User: How does this minibinder sit on its target, a trafficking protein particle complex subunit from Giardia intestinalis?

Target: MPPLQFYVYRRSGALLYFRAFEHADDAPMDMLAGLLFALRRSSVALTPGEDARLEFFKTDTYTCHIYETASGYWFVFLTRPESKPLSDELQAIYRDIFVPTVVKNLEWIPATSFQNNEAFTHALDLVVKNMPD

Starting design: MKEIRKLAKEAFRYMRAIDKYFNGGKPSSFKPEAFRFKNAPENAARILLKLLSEEAEIERKKQ

Backbone model:
């Protein structure tokens, strides 16, 4: 199943990037950030002293996949519920797309939006297009 | 535990807000074994699911 949407957030909740592959209308950008924040804070409260990271959560209508980087970025796919875990794919997007096209872009101010980065978008679209069903 | 309950209630409210976009306002449910954590104690996902299920039950009783 291909993803429906892709997000990059700062750990603070600010949206840095958004791409819809389906459901392009009124995406729930702030509500999703709020949900992820609440779940992460819940996991910290449940596992004090551990570096627990949420990798996905599932509902009967969607699955949300999360990769949190050490530098405090959240890479997120929103998919249909049947999707297999995509943490490895999110790590690959960070390593192979975000680092070369965003981090190494000298004009980018770290922790700010890169919504207009065409190189990132083009590479992301190719990866999503080539994902198996 | 009071803080965790507050956070779970907050998460539940956001899930309901998301339902307006993906389910036409119909309530979603977390699936059994809904949460996967890296580096987490074995029971953390079960506790979180239990707290969110309690919020769903509170909501149902208000209907």

Model: Its first helix lies along the target helix spanning M31 to L46, its strand pairs with target R53 to K58, and its second helix covers target L39 and L46. All structures and binding effects here are computed, not measured.

User: Binder A44, in the second helix, touches target L46. What does A44V do?

Model: Predicted affinity holds steady. Valine also reaches target S43, but contacts slip elsewhere, and the starting design remains the running best.

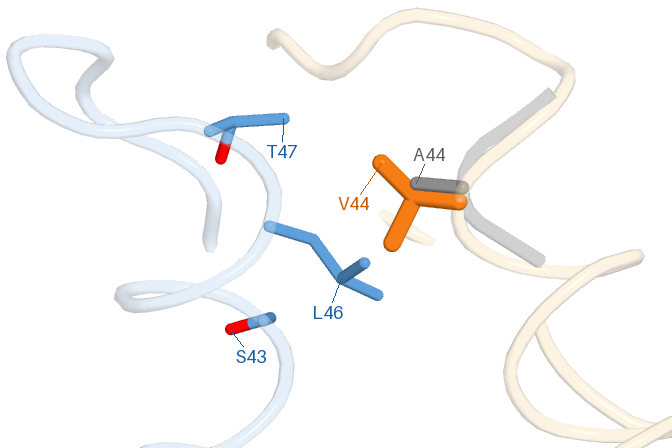
A44V beside target S43, L46 and T47, with the old side chain gray, the new orange and target residues blue. Only one of the repeated predictions is pictured each time, with dashes for its possible hydrogen bonds; only those that persist from model to model count as bonds in the text.

User: And S29G, in a loop hydrogen-bonded to target D60?

Model: Computed binding is essentially unchanged, so serine stays. Glycine keeps those bonds, suggesting that the backbone does the work.

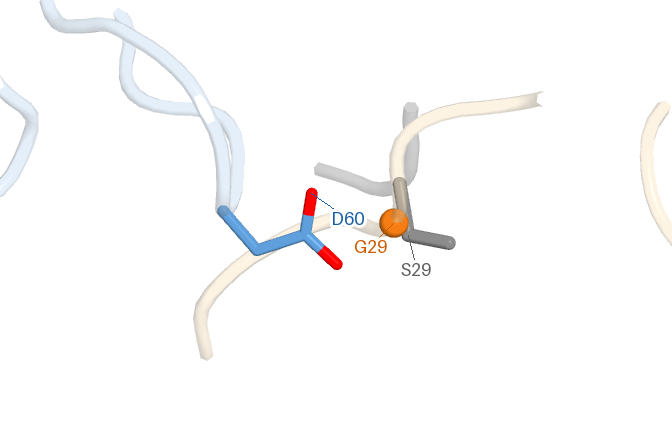
S29G beside target D60.

User: What about I18E, R36A and K38F? Helix residue I18 contacts target P28, M31, L32, L35 and Y62; the other two pair with the target strand.

Model: The modelled interface deteriorates sharply, and no reliable pose emerges. Burying glutamate in a hydrophobic patch is a plausible cause, though not isolated.

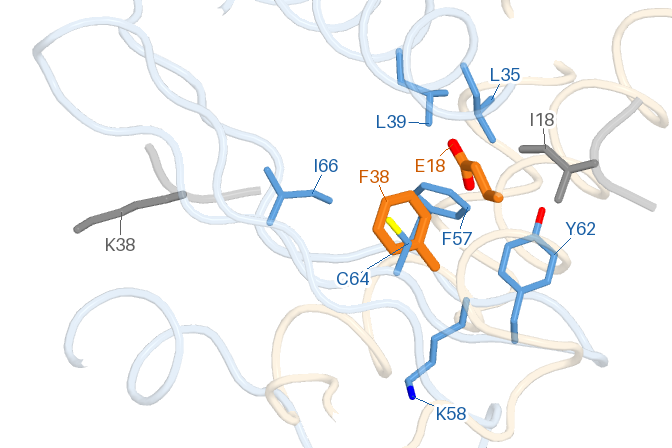
I18E and K38F overlaid on the earlier pose, near target L35, F57 and Y62.

User: Loop residue A40 only grazes target T47 and A52. How does A40M fare?

Model: Predicted affinity increases, making this the running best. Methionine settles against target S43, T47 and A52, probably filling space that alanine leaves empty.

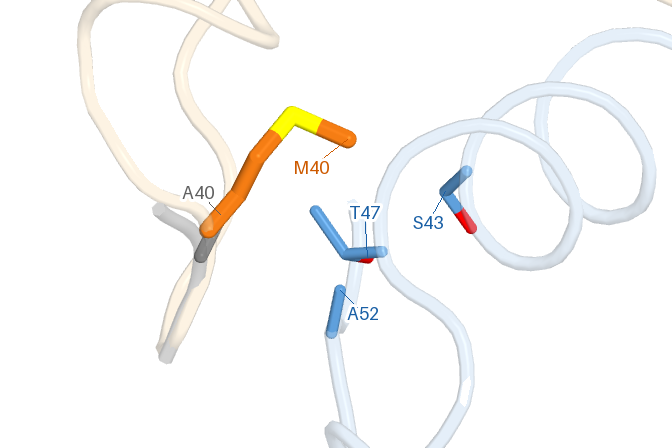
A40M among target S43, T47 and A52.

User: Next are Y21P, P41L and I47A. Y21, ending the first helix, hydrogen-bonds to target Q5, H23 and D25 and lies against D26 to P28. Binder P41 touches target T47, and I47 touches target L46.

Model: Computed binding goes down steeply, leaving no trustworthy pose. Proline removes the ring and may disturb the helix, but the other mutations could contribute.

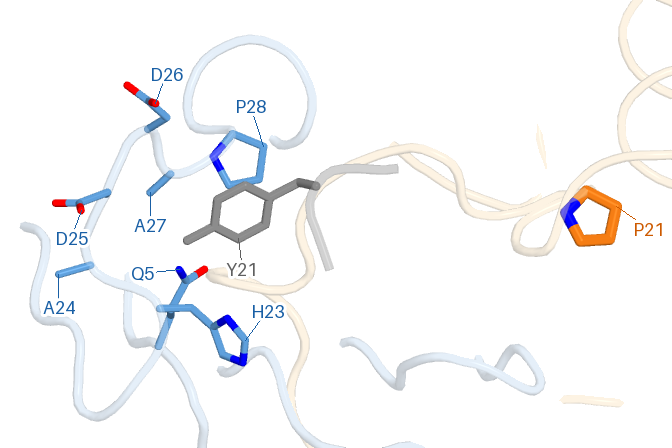
Y21P overlaid on the earlier pose, near target Q5 and H23 to P28.

User: What if that tyrosine changes through Y21R, alongside F30Q and R36K? Loop residue F30 touches target T59, while R36 lies against target E55 and F56.

Model: The modelled interface deteriorates. Lysine forms a salt bridge with target E55, but glutamine finds no stable partner, and arginine trades tyrosine's hydrogen bonds for one to target A27. Losing the aromatic rings may outweigh the bridge.

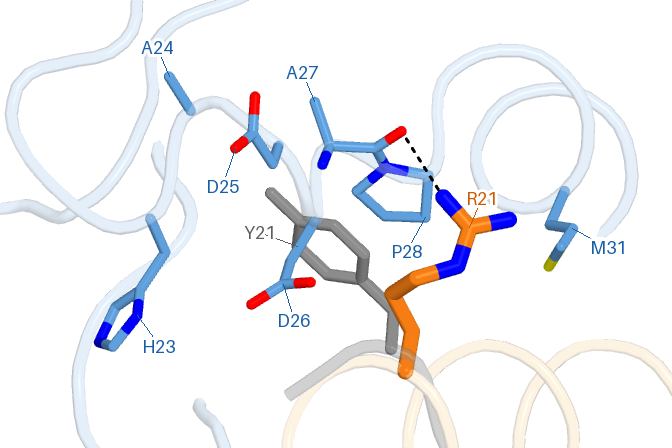
Y21R near target D26, A27 and M31.

User: How about I4L, M15D and F37Y? In the first helix, I4 touches target S42 and L46, and M15 touches target L35 and F57. Strand residue F37 meets target S43, R53 and L54.

Model: Predicted affinity decreases greatly. Leucine adds target A45, tyrosine hydrogen-bonds to the target L39 backbone, and aspartate bonds to target Y62 but gives up methionine's packing. Polar groups in these greasy sites are the likely cost.

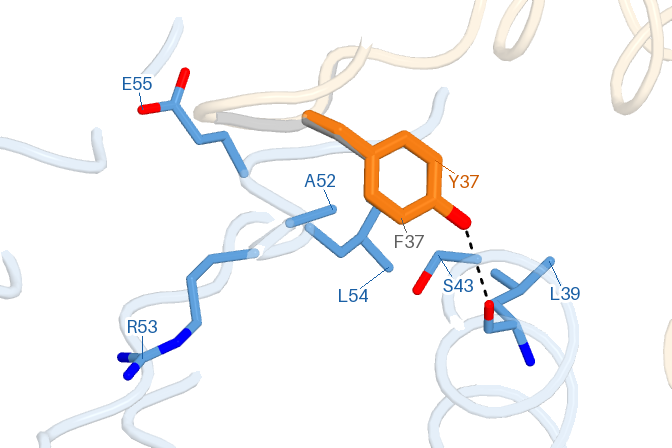
F37Y near target L39, S43, R53 and L54.

User: And I18Y, K31R and E33Y? I18 occupies the patch around target L32, K31 bonds to target D60 through the backbone, and E33 pairs with target K58, near the like-charged D60.

Model: Computed binding goes down. Binder Y18 hydrogen-bonds to target Y7 but leaves M31, Y33 keeps the strand pairing, and R31 loses the D60 bonds. These losses may outweigh removing the charge repulsion.

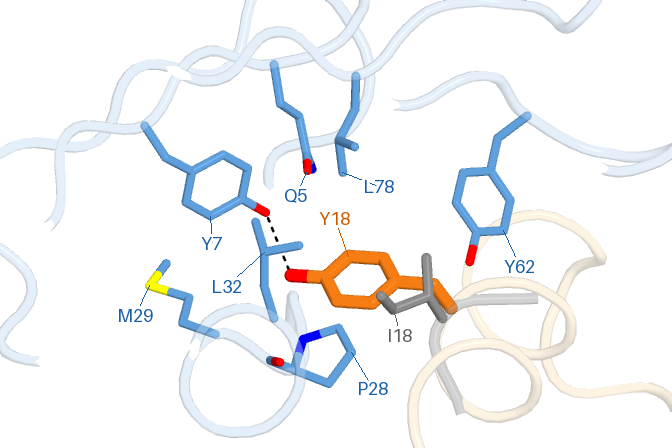
I18Y near target Y7, P28, L32 and Y62.

User: What about I18L, Y21A and N39H? The first two flank target P28, and loop residue N39 hydrogen-bonds to the target D51 backbone.

Model: There is a large decrease in predicted affinity. Leucine loses target M31, alanine retains only P28, and histidine touches D51 without the bond. Together they probably loosen both ends of the interface.

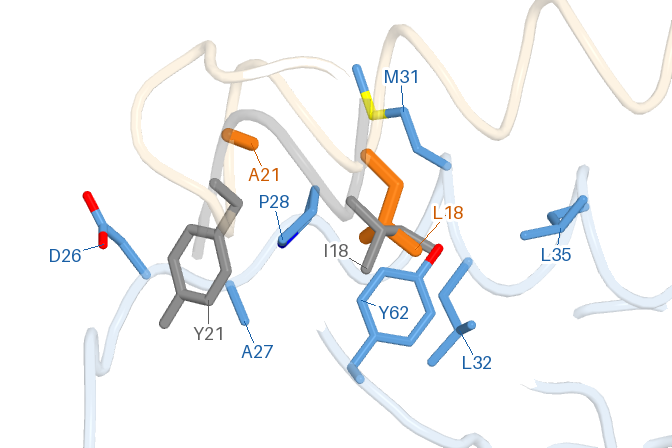
Y21A and I18L near target P28, M31 and L32.

User: Then Y14M, A17G and P41A? Helix residue Y14 covers target M31, G34 and L35, A17 touches target M31, and P41 touches target T47.

Model: The modelled interface deteriorates severely, with no dependable pose. Tyrosine's flat ring may suit the space over target G34, and glycine can destabilize helices, but neither effect is isolated.

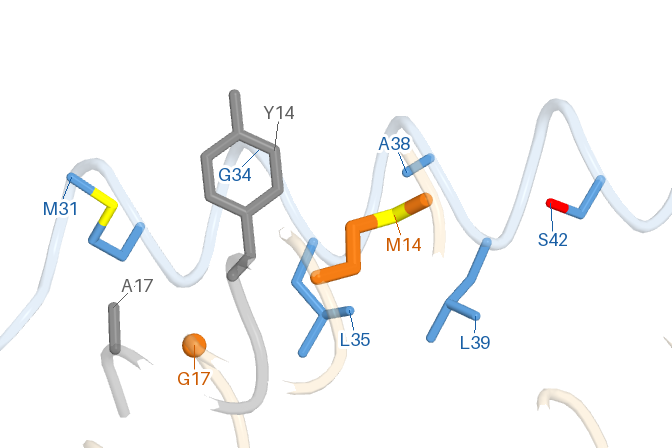
Y14M and A17G overlaid on the earlier pose, near target M31, G34 and L35.

User: How do L7M, M15Y and K38I compare? Helix residue L7 touches target R41, M15 touches target L35 and F57, and K38 lies against target E55.

Model: Computed binding stays about level, and the running best stands. Methionine adds target S42 and A45, tyrosine adds T59, and isoleucine adds R53. Losses elsewhere may offset these gains.

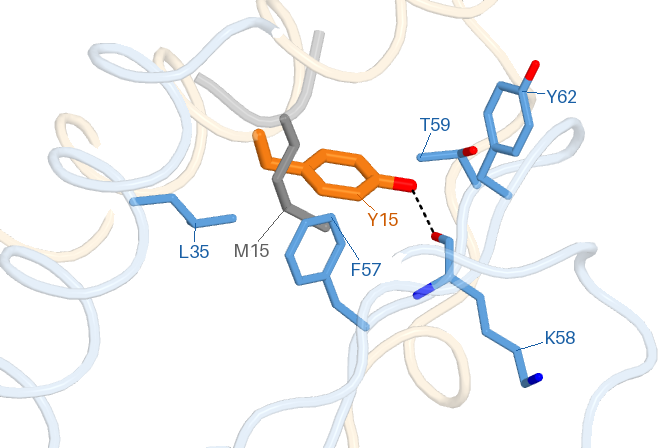
M15Y near target L35, F57 and T59.

User: And S29K, K31Y and R36Y? S29 now only brushes target D60, K31 bonds to it, and R36 pairs with target E55 and F56.

Model: Predicted affinity decreases. Binder K29 takes over the D60 bonds, Y31 rests on target T59 and D60, and Y36 preserves the pairing. Removing positive charges near target acids might matter, but the contacts offer no clear explanation.

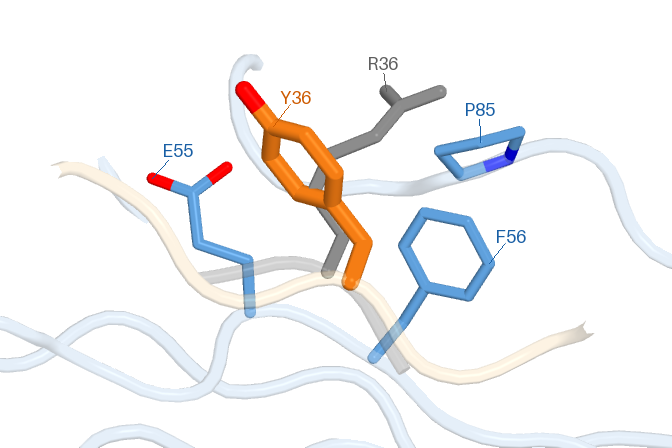
R36Y beside target E55 and F56.

User: What does R36P alone do, given arginine's backbone bonds to target E55 and F56?

Model: Computed binding goes down. Proline touches only target F56 and loses those bonds, probably because it lacks the amide hydrogen that strand pairing uses.

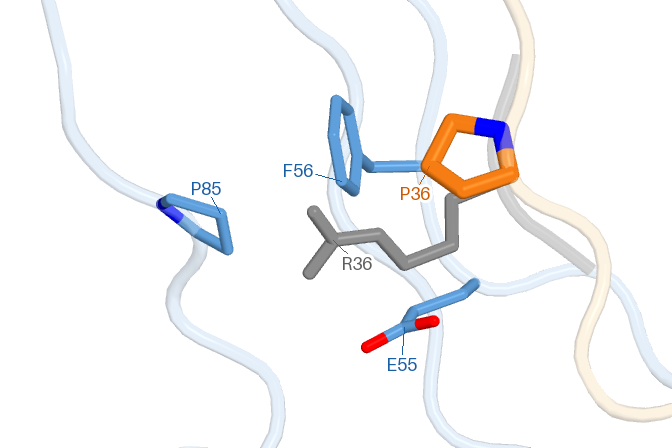
R36P beside target E55 and F56.

User: Next come I4L, F30L and A44K. I4 touches target S42 and L46, F30 touches target T59, and A44 now hardly reaches target L46 and T47.

Model: The modelled interface improves, and this variant becomes the running best. Binder L4 keeps its partners, L30 shifts to target F57, and K44 lies along target L46, hydrogen-bonding to its backbone. That bond may help, though the mutations share the credit.

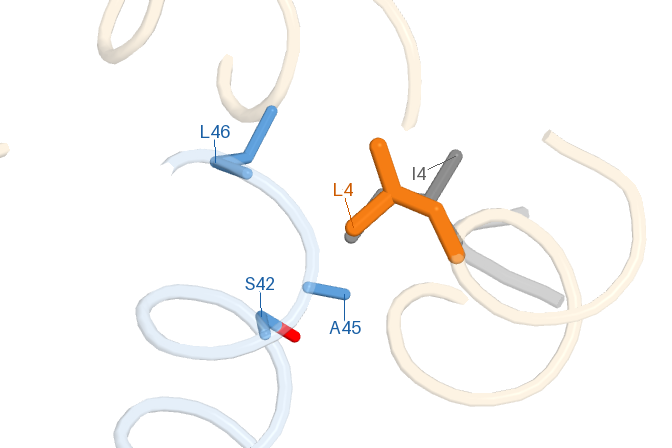
I4L near target S42, A45 and L46.

User: What about A11V, F35I and R36K? Helix residue A11 skims target L35, A38 and L39. On the strand, F35 touches target L39 and F57, and R36 rests on target F56.

Model: Predicted affinity increases, so all are carried forward. Valine packs against the residues alanine skims, isoleucine meets target L54 and F57, and lysine adds contact with E55. A snugger hydrophobic fit is plausible; R36K also appears in a losing variant, so its contribution is uncertain.

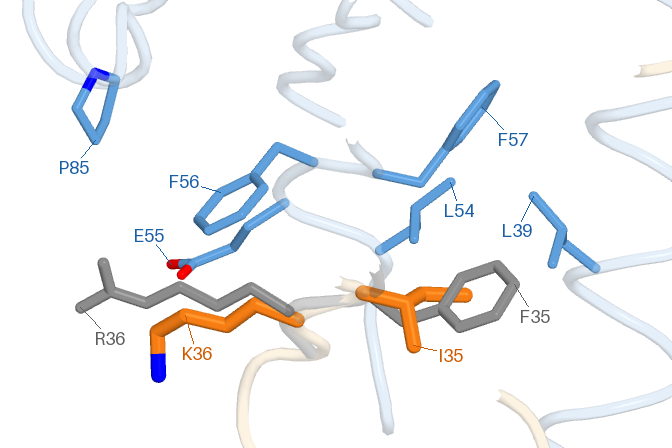
R36K and F35I near target L54 to F57.

User: And A17S, F22P and K36S? A17 touches target M31, helix residue F22 contacts target L4, Y62 and L78, and K36 lies against target E55 and F56.

Model: Computed binding goes down. Both serines keep their partners, with binder S36 gaining a hydrogen bond to target E55, but proline retains only Y62. Losing phenylalanine's hydrophobic reach seems the likeliest cause.

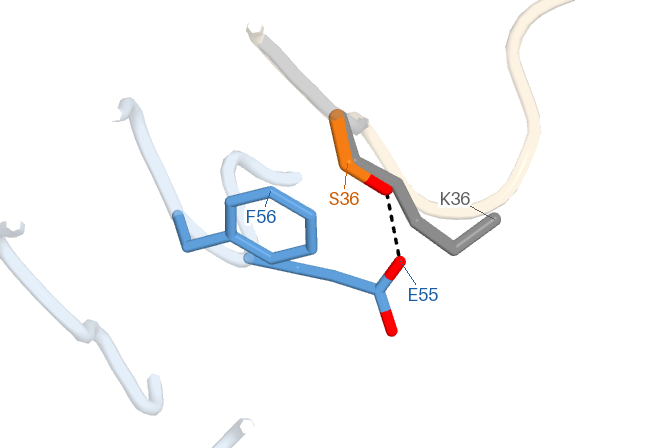
K36S beside target E55 and F56.

User: Strand residue A34 pairs with target K58. Does A34S matter?

Model: The modelled interface is much the same, so alanine stays. Serine keeps the backbone bond, which presumably depends little on this side chain.

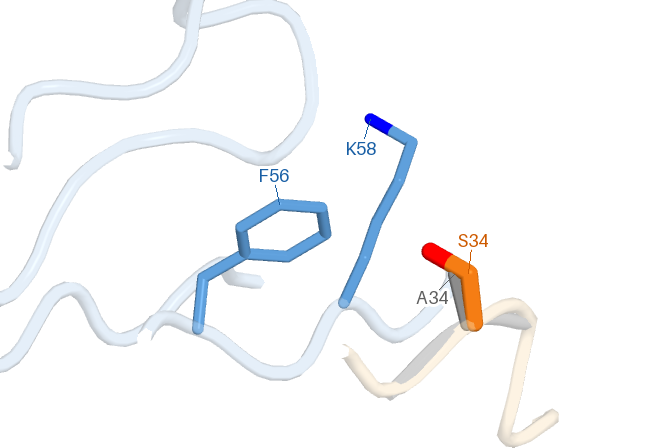
A34S near target F56 and K58.

User: Which design is best overall?

Model: The one carrying I4L, A11V, F30L, F35I, R36K, A40M and A44K. Its modelled interface is confident, and its predicted affinity is far above the starting design's.

Final design: MKELRKLAKEVFRYMRAIDKYFNGGKPSSLKPEAIKFKNMPENKARILLKLLSEEAEIERKKQ

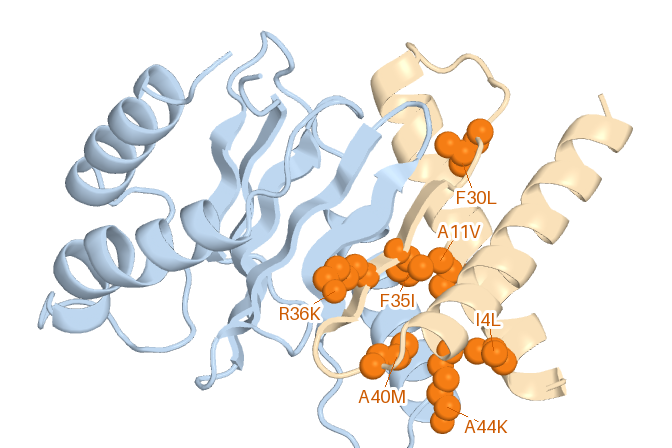
The final complex, with the target pale blue, the binder pale orange and changed side chains as orange spheres.

User: What does this target want from a binder?

Model: The predictions favor a hydrophobic helix face, with binder V11, Y14, M15 and I18 around target L35, and aromatic Y21 and F22 toward target P28 and Y62. Beside it, they favor an intact strand from binder 33 to 38, with nonpolar I35 and F37 against target L54. Methionine at binder 40, filling the space by target S43, T47 and A52, is the only gain traced to a single mutation. Long side chains at binder 44 appear acceptable, with lysine reaching the target L46 backbone.

They disfavor proline at binder 36 and, less certainly because the mutations come in groups, acids at 15 or 18 and losing the rings at 14, 21 or 22.